# Mutating an antibody Fv against a tRNA-binding protein

The target was a tRNA-binding protein from the Terrabacteria group.

Target sequence: MGATSEDFQRLDIRVGKIVEVGELAQARKPSYRLTIDFGPLGRRRSVAAAKTNYGRDDLLNRQVVCVFNLPPRRVAGVLSEVLVLAATEADGTLRLLRPDTEAELGSQIT

Starting heavy chain (HC) and light chain (LC), each numbered sequentially: VH: QVQLVQSGAEVKKPGASVKVSCKAFGYTDLKSQMHWVRQAPGQGLEWVGWIYISTGVQRYAQKFQGRVTMTRDTSISTAYMELSRLRSDDTAVYYCARQLYDGGTLHFSWGQGTMVTVSS VL: DIQMTQSPSSVSASVGDRVTIACQASQYISGYLNWYQQRPGKAPQLLIYANKKLQSGVPSRFSGSGSGTDFTLTINSLQPEDFATYYCQQFYQHPWTFGGGTKLEIK

Predicted complex (target, then binder):
């Protein structure tokens, strides 16, 4: 049973920019608390297990690709409102997705 | 163009509940957020919360947490706001407003408002 | 919560005048600010979003300026249809909050 193009279109996938990076003391995996700017849609928080291969300076002002319309999750006491997309390597290392060149914040991924 | 039509005025006693509907005409967009904003007579605007139409995910202002429930029925393109344990300071016009940001264009449409009067 | 303070609460002006309306946030909100126009007996309408971007269909006589905590709505060459109440609103963090409004009246 395969996914349809309608299934894909149900996901709201947006470009955002990381504008704050904070520590997340009680997370099982090394993680950051992120604040992500989506332009006219405002700001959202997220939690990403990106600490093993990204420092704060690597993330700040970086564009990311996020799923915008999933139910929020509580992670280590923090509300994670959007899912930051990444390629996951065999050892669990995350490689964050971003536009090839800078895109307008809040742009849809289609 | 989306047009939003809200249910009619309501008069309620303290302690009751009210459910306001907001029906969308035009086209349904799964990526829309429906905001609810209220305005007491002679006063300014106050954000109550929003609901994401596709998933039903919602966010409420803390002031209303525990008293407000936002839902939607996508089969009839209608969003709802229910406010319980009403008190006199809940008397206001309640607006729905649809927000959609789509390819660099911001769509922001408002319903006509629903007057809710809470009096003994 | 972020408090939004508008001034003045009302202003009287004539057609053709230039009017400015101030909005101040209780904390830094960068440019995460919208302006709304509400005509008497009508729902609010989005006028300007993200501080400076005109909503579709809004005349160029409207403009937004400022940043951080201090913002201004400017109306150049006031028209009869501009007599309304104007609200600023921050979308920097939840809950989203509005200013108290500025009523623009005909002199």
């Amino acid at each position: 049973m395969g996914a349809t193009s309608e299934d894909f279109q149900r996901l709201d996938i947006r470009v955002g920019k990381i504008v704050e990076v904070g520590e997340l003391a009680q997370a099982r995996k090394p993680s950051y608390r992120l604040t992500i700017d989506f332009g006219p849609l405002g700001r959202r928080r997220s939690v990403a297990a990106a600490k093993t291969n990204y420092g704060r300076d690597d993330l700040l002002n970086r564009q990311v690709v996020c799923v915008f319309n999933l139910p929020p999750r509580r992670v280590a006491g923090v509300l994670s409102e959007v899912l930051v997309l990444a390629a996951t390597e065999a050892d669990g290392t995350l490689r964050l997705l971003r536009p090839d060149t800078e895109a307008e914040l809040g742009s849809q991924i289609t | 163009q989306v047009q939003l039509v809200q249910s009619g005025a309501e008069v309620k006693k303290p302690g009751a509940s009210v459910k306001v509907s907001c029906k969308a005409f035009g086209y349904t967009d799964l990526k829309s957020q429906m905001h609810w904003v209220r305005q007491a007579p002679g006063q300014g605007l106050e954000w109550v919360g929003w609901i994401y139409i596709s998933t039903g995910v919602q966010r409420y202002a803390q002031k209303f947490q525990g008293r407000v429930t936002m839902t939607r029925d996508t089969s009839i393109s209608t969003a709802y706001m229910e406010l319980s344990r009403l008190r006199s300071d809940d008397t206001a016009v309640y607006y729905c407003a649809r927000q959609l940001y789509d390819g660099g264009t911001l769509h922001f449409s408002w319903g006509q408002g629903t007057m809710v009067t809470v009096s003994s | 919560d972020i408090q939004m303070t508008q001034s003045p609460s009302s202003v009287s002006a004539s057609v053709g005048d230039r009017v400015t309306i101030a909005c101040q946030a209780s904390q830094y909100i960068s440019g995460y600010l919208n302006w709304y126009q509400q005509r008497p007996g009508k729902a609010p309408q989005l006028l300007i979003y993200a501080n400076k971007k005109l909503q579709s269909g809004v005349p160029s006589r409207f403009s937004g300026s400022g940043s951080g905590t201090d913002f201004t709505l400017t109306i150049n060459s006031l028209q009869p249809e501009d007599f309304a109440t104007y609200y600023c609103q921050q979308f920097y963090q939840h809950p989203w909050t509005f200013g108290g409004g500025t009523k623009l009246e005909i002199k």

All structures and effects on binding described here were predicted by computer, and none was measured in the laboratory.

## HC Q33L, HC T55A, HC Y101R and LC K53N

HC Q33 grazed target L41, R44 and F68, and HC T55 hydrogen-bonded to the backbone of target N69. HC Y101 lay against target P40, L41 and G106 and hydrogen-bonded to R14 and E104, while LC K53 formed a salt bridge with that same glutamate.

The mutant's predicted affinity sank far below that of the start, which remained the working design. No reliable pose emerged. Arginine may have suited the largely nonpolar patch poorly, but any of the mutations could have contributed.

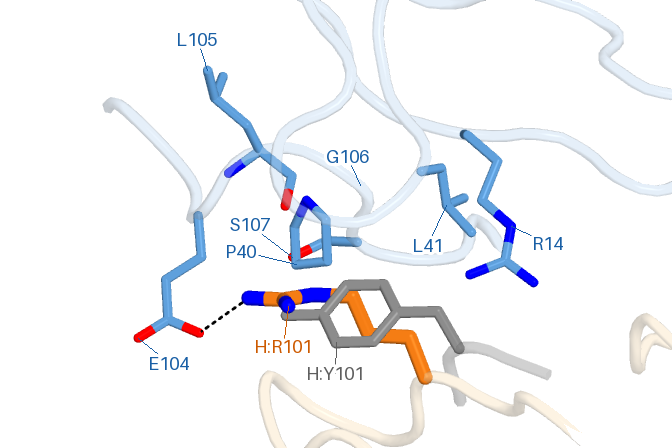
HC Y101R, with the old side chain gray, the new one orange, and target R14, P40, L41 and E104 to S107 blue. Throughout, dashed lines are the polar contacts of just the one model drawn; the text goes by what most predictions agree on, which may be fewer bonds.

## HC R59G and HC Y101L

HC R59 formed a salt bridge with target E81, and HC Y101 covered the patch around target P40.

Introducing both mutations left predicted affinity about unchanged, and neither was kept. HC G59 made no lasting contact. HC L101 lost the bond to target E104 but preserved the packing and its backbone bond to R14, while HC Y52 exchanged target D12 for a bond to the F68 backbone. Leucine apparently supplied enough nonpolar surface, and the salt bridge seemed dispensable.

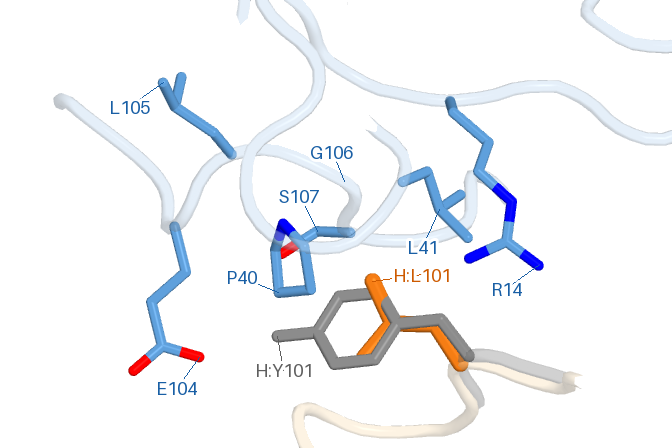
HC Y101L beside target R14, P40, L41, E104 and G106.

## HC K31S and LC Y92L

HC K31 rested against target D12, and LC Y92 lay against target R43 and hydrogen-bonded to it.

The computed outcome was strongly negative for binding, and the pair was dropped. The mutant could not be placed with confidence. Losing the lysine's reach, or a flat ring against the arginine, could have been responsible.

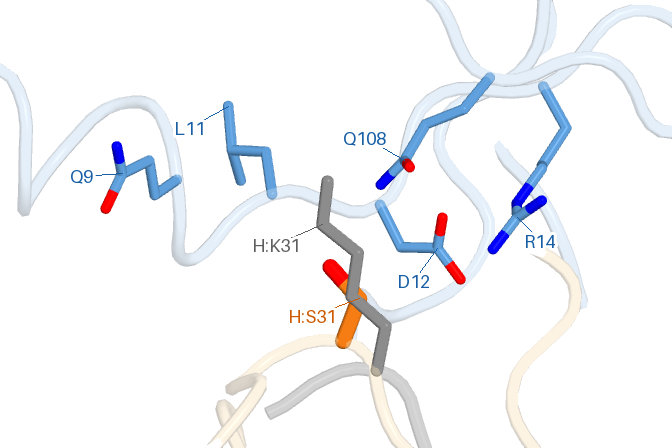
HC K31S near target Q9, L11, D12, R14 and Q108.

## LC Y32F and LC Q93D

LC Y32 touched target D37, G42 and R43 and hydrogen-bonded to D37. LC Q93 had no regular partner.

In the model, these mutations appeared to leave the Fv better at binding, and the mutant became the working design. LC F32 kept the packing without the hydrogen bond, and LC D93 formed a salt bridge with target R45. LC Y92 now bonded to target R43 through its backbone, and HC Y52 lost target D12. An acid plausibly suited this arginine-rich strand, although neither mutation was tested alone.

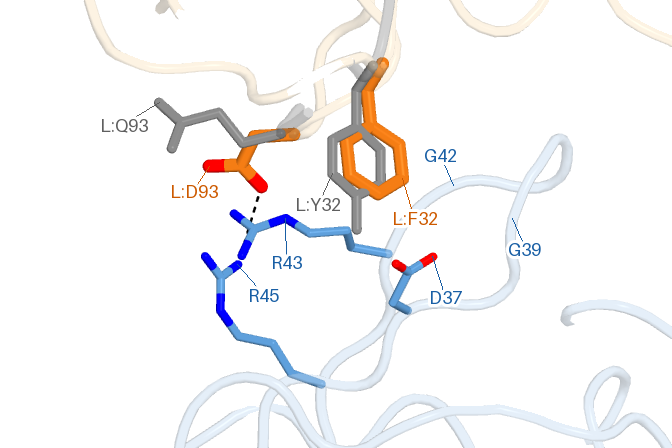
LC Y32F and LC Q93D with target D37, G39, G42, R43 and R45.

## HC Q33D, HC W50E, HC T55S and LC F91Q

HC Q33 and HC W50 both brushed target R44, HC T55 held the backbone of target N69, and LC F91 covered target P40 and G42.

Predicted affinity fell far below that of the working design, which was retained. Without a dependable pose, the cause stayed uncertain. Glutamine may have been a poor substitute for a ring lying over proline and glycine.

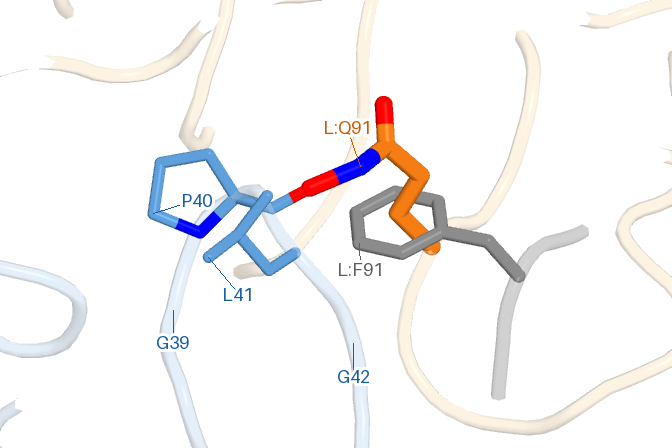
LC F91Q beside target G39, P40, L41 and G42.

## HC V57D, HC R59W, HC D102L and LC D93P

HC V57 sat against target L70 and P71, and HC D102 just reached target Q108. HC R59 and LC D93 paired with target E81 and R45, respectively.

Introducing this set sharply decreased predicted affinity, so it was discarded. No trustworthy complex resulted. Possible causes included a charge against nonpolar residues, the removal of both charged partners, and a proline constraining the LC loop.

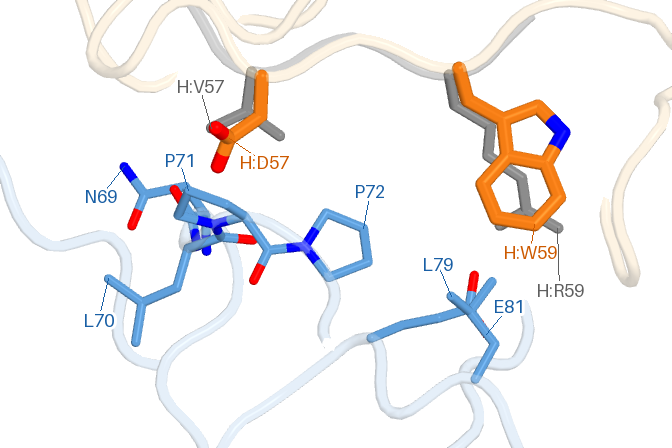
HC V57D and HC R59W, overlaid on the earlier design's pose, near target L70, P71, P72 and E81.

## HC Q33M and LC D93E

HC Q33 lightly touched target L41, R44 and F68, while LC D93 held its salt bridge to target R45.

The computed outcome was roughly flat, and the working design stood. HC M33 only grazed target R44, and LC E93 found no stable partner. This suggested that the specific salt bridge was not essential, though a nearby negative charge may still have helped.

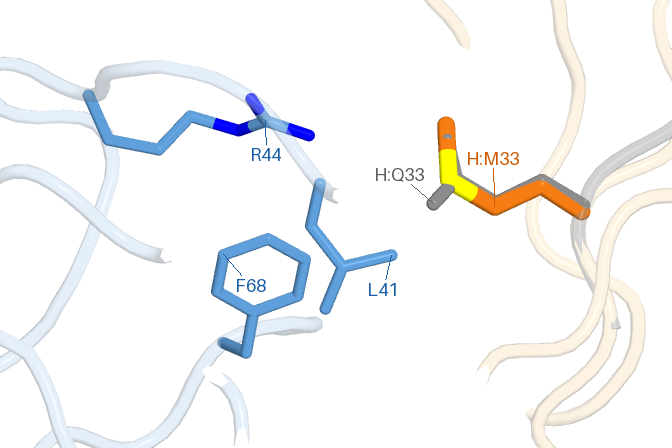
HC Q33M with target L41, R44 and F68.

## HC Y52M, HC R59S, LC F91R and LC Y92H

HC Y52 lay against target F68 and N69, and HC R59 paired with target E81. LC F91 covered target P40 and G42, and LC Y92 engaged target R43.

The model left this mutant much worse at binding, and it was set aside. Its placement was uncertain. Replacing several large rings probably cost packing, and LC R91 may have been repelled by the target's basic strand.

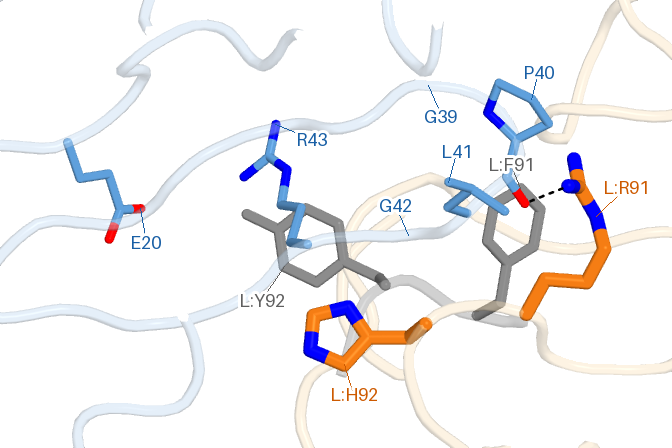
LC Y92H and LC F91R near target E20 and G39 to R43.

## HC K31Y and HC G104N

In the working design, HC K31 touched target Q9 and D12 and hydrogen-bonded to the L11 backbone. HC G104 skimmed target E104.

Expected affinity dropped far below the working design's, and neither mutation was kept. HC Y31 contacted target D12 and Q108 but lacked the L11 bond. HC N104 made no lasting contact, and HC Y101 lost its bond to target E104. Lysine may have better suited a site offering an acid and exposed backbone, but its effect was not isolated.

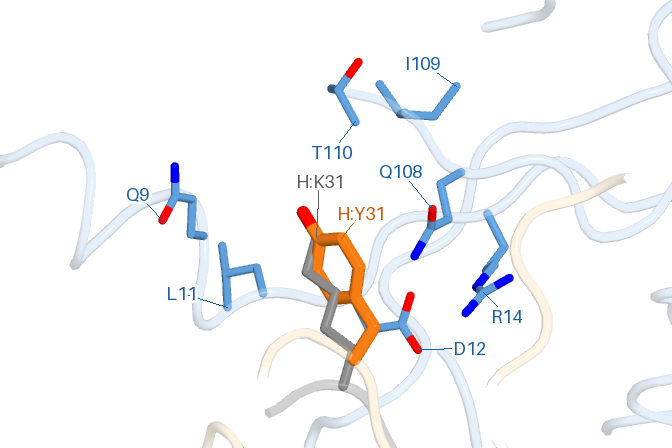
HC K31Y among target Q9, L11, D12, R14 and Q108.

## HC S54E and LC F91K

HC S54 hydrogen-bonded to target N69, and LC F91 rested on target P40 and G42.

Introducing these charges greatly reduced modelled affinity, and the working design stayed unchanged. No convincing pose was found. Lysine probably replaced the ring's flat surface poorly, and glutamate may have been too long for the serine's place.

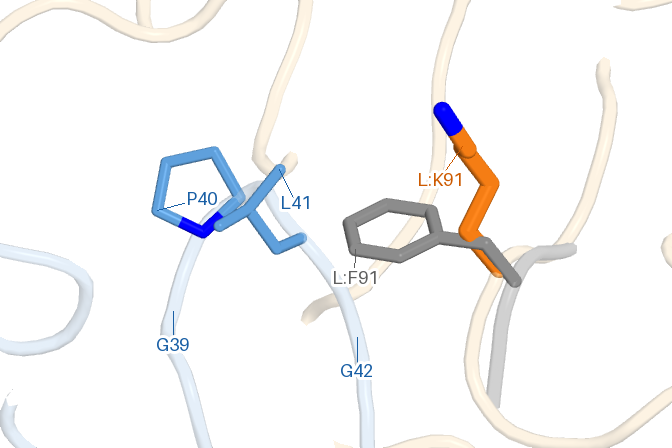
LC F91K, overlaid on the earlier design's pose, beside target G39 to G42.

## HC S54R, HC T55S, HC Y101F and LC Y49R

HC S54 and HC T55 hydrogen-bonded to target N69. HC Y101 and LC Y49 both touched target P40, and the former also bonded to target E104.

The computed result was heavily negative for binding, and the set was dropped. HC R54 turned to target Q9 and R10, while HC S55 touched target N69 without bonding. HC F101 kept its packing but lost the E104 bond, and LC R49 still met target P40. New hydrogen bonds elsewhere, to target R43, R44 and Q108, did not compensate. Losing the bonds to N69 was one plausible cause.

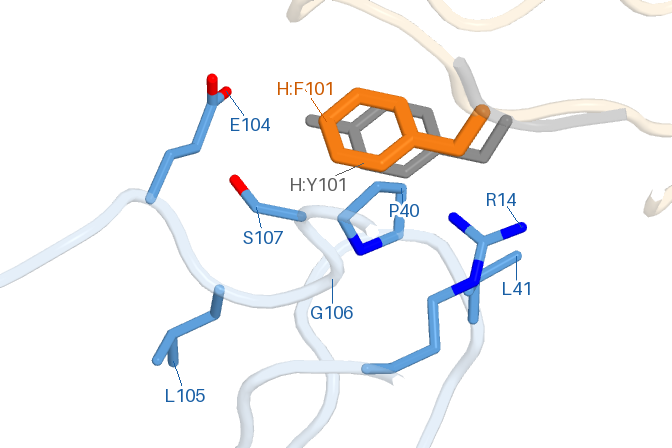
HC Y101F with target R14, P40, L41, E104 and G106.

## HC T105K and HC H107D

Neither HC T105 nor HC H107 was in regular contact with the target.

In the model, the mutant appeared no better or worse at binding, and it was not adopted. The new side chains also stayed clear of the target, which probably explained the tolerance. HC K31 and HC D102 gained hydrogen bonds to target Q108 without evident benefit.

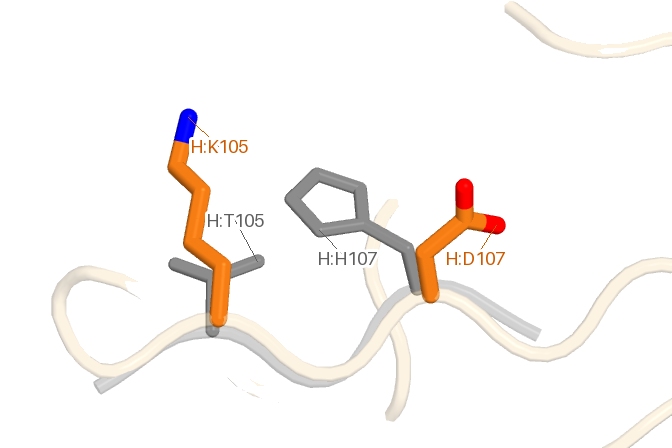
HC T105K and HC H107D, with no target residue near enough to draw.

## HC S54G and HC T55E

HC S54 hydrogen-bonded to target N69, while HC T55 leaned on that residue and bonded to its backbone.

Predicted affinity ended far below that of the working design, which was kept. The pose was unreliable, but both mutations lay at one site, suggesting that small hydroxyl side chains suited it. Glycine could have loosened the loop, or glutamate crowded it.

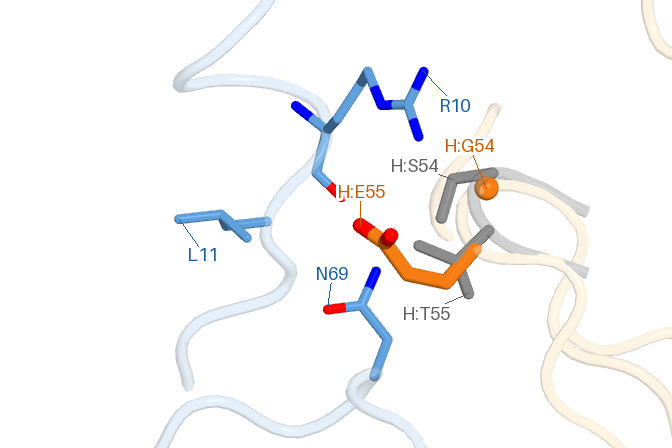
HC T55E and HC S54G, overlaid on the earlier design's pose, near target R10, L11 and N69.

## HC L30I and HC Y52F

HC L30 had no persistent contact, and HC Y52 lay against target F68 and N69.

Introducing the pair increased predicted affinity, and both entered the working design. HC I30 brushed target Q9 and R10, HC F52 kept the same packing, and HC Y101 lost its bond to target E104. These contacts did not clearly explain the gain. Removing a hydroxyl with no target partner may have made the ring easier to bury.

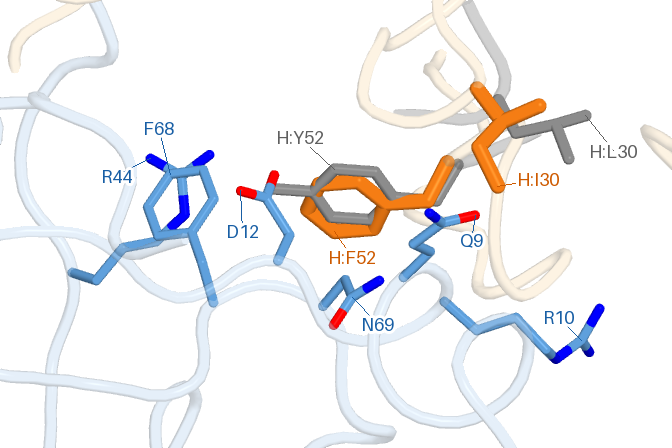
HC Y52F and HC L30I with target Q9, R10, D12, R44, F68 and N69.

## HC D102S, LC F91Y, LC Y92F and LC W96Y

HC D102 and LC W96 had no stable partners. LC F91 covered target P40 and G42, and LC Y92 met target R43 through packing and its own backbone.

The computed outcome was positive for binding, and this mutant became the working design. HC S102 hydrogen-bonded to target Q108 and LC Y96 to target R44, while LC Y91 and LC F92 preserved the earlier contacts. HC Q99 gained a bond to the target P40 backbone, and HC Y101 regained target E104. Adding polar contacts around intact aromatic packing probably helped, though no single mutation could be credited.

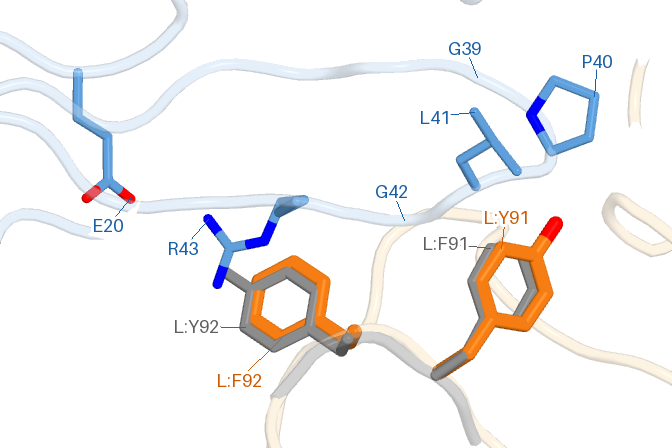
LC F91Y and LC Y92F near target E20 and G39 to R43.

## HC V57W and LC F92E

HC V57 touched target L70 and P71. LC F92 lay along target R43 and bonded to it through its backbone.

In the model, the Fv appeared far worse at binding, and the pair was rejected. HC W57 shifted to target P71 and P72. LC E92 formed a salt bridge with target R43 but lost the backbone bond, and LC Y91 lost target P40. The charge pair may not have repaid the disturbed fit, or tryptophan may have been too bulky.

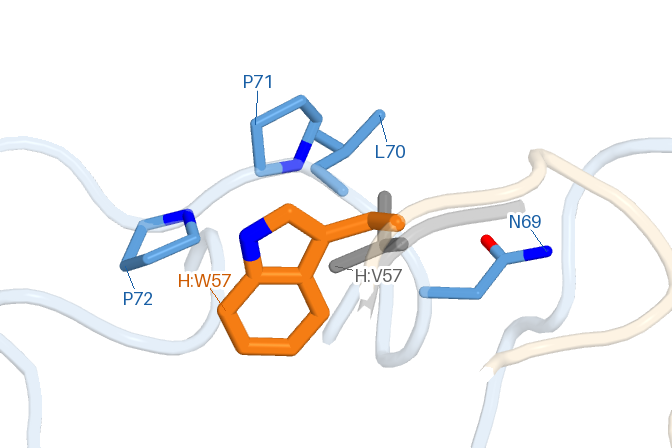
HC V57W beside target N69, L70, P71 and P72.

## HC K31N and HC W50D

HC K31 contacted target Q9, D12 and the L11 backbone, while HC W50 only grazed target R44.

The mutant's predicted affinity sank far below the working design's, and it was not kept. HC N31 still touched target D12 but bonded to the backbone of Q9 instead of L11, and HC D50 had no lasting contact. HC R59 now sat close to the like-charged target R44, and HC V57 lost target L70. The tryptophan may have supported its neighbors despite making little direct contact.

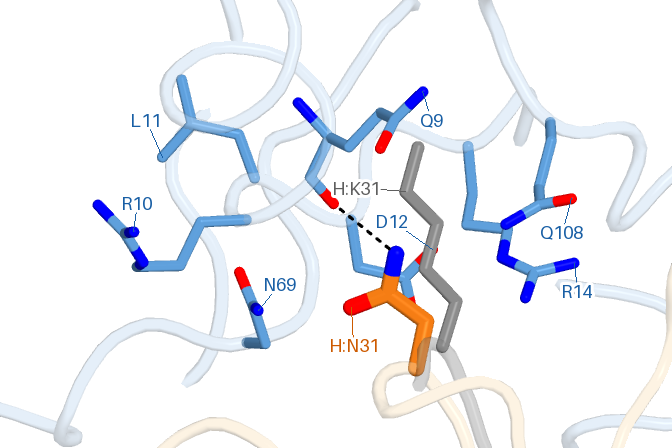
HC K31N among target Q9, R10, L11, D12 and N69.

## The final design

The best design carried HC L30I, Y52F and D102S with LC Y32F, F91Y, Y92F, Q93D and W96Y. It was predicted to bind far better than the start, and its interface was modelled with confidence.

Final sequences: VH: QVQLVQSGAEVKKPGASVKVSCKAFGYTDIKSQMHWVRQAPGQGLEWVGWIFISTGVQRYAQKFQGRVTMTRDTSISTAYMELSRLRSDDTAVYYCARQLYSGGTLHFSWGQGTMVTVSS VL: DIQMTQSPSSVSASVGDRVTIACQASQYISGFLNWYQQRPGKAPQLLIYANKKLQSGVPSRFSGSGSGTDFTLTINSLQPEDFATYYCQQYFDHPYTFGGGTKLEIK

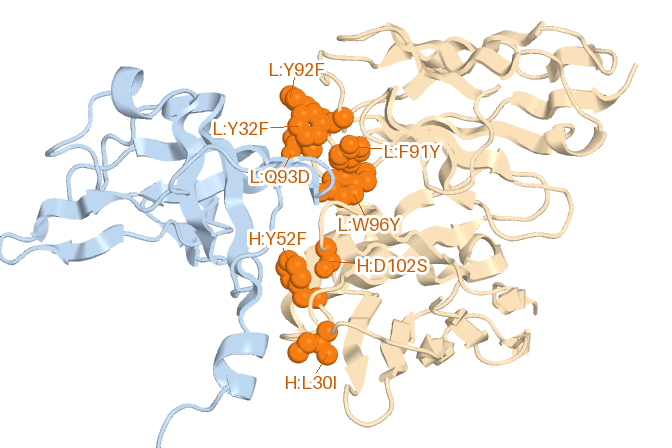
The final complex, with the target pale blue, the binder pale orange and side chains that differ from the start as orange spheres.

## What this target wanted from a binder

The predictions favored aromatic rings at LC 32, 91 and 92 over the target stretch from D37 to R43, with either phenylalanine or tyrosine serving. HC 101 suited a large, mostly nonpolar side chain against target P40, L41 and G106, with its backbone bonded to R14. Near target R44 and R45, the favored designs carried tyrosine at LC 96 and an acid at LC 93.

Along target F68 to P71, the model preferred phenylalanine at HC 52, small hydroxyl side chains at HC 54 and 55, and a compact valine at HC 57. Lysine at HC 31 beside target L11 and D12, serine at HC 102 facing target Q108, and the retained HC W50 completed the favored arrangement.

The predictions argued against replacing the LC 91 and 92 rings with aliphatic, polar or charged side chains, putting charges at HC 54, 55 or 57, and removing HC K31. Because mutations always came in groups, these preferences remained inferences. Salt bridges to target E81 and R45 were each lost at little predicted cost, whereas every mutant that gave up phenylalanine or tyrosine at LC 91 or 92 was predicted to bind much more weakly.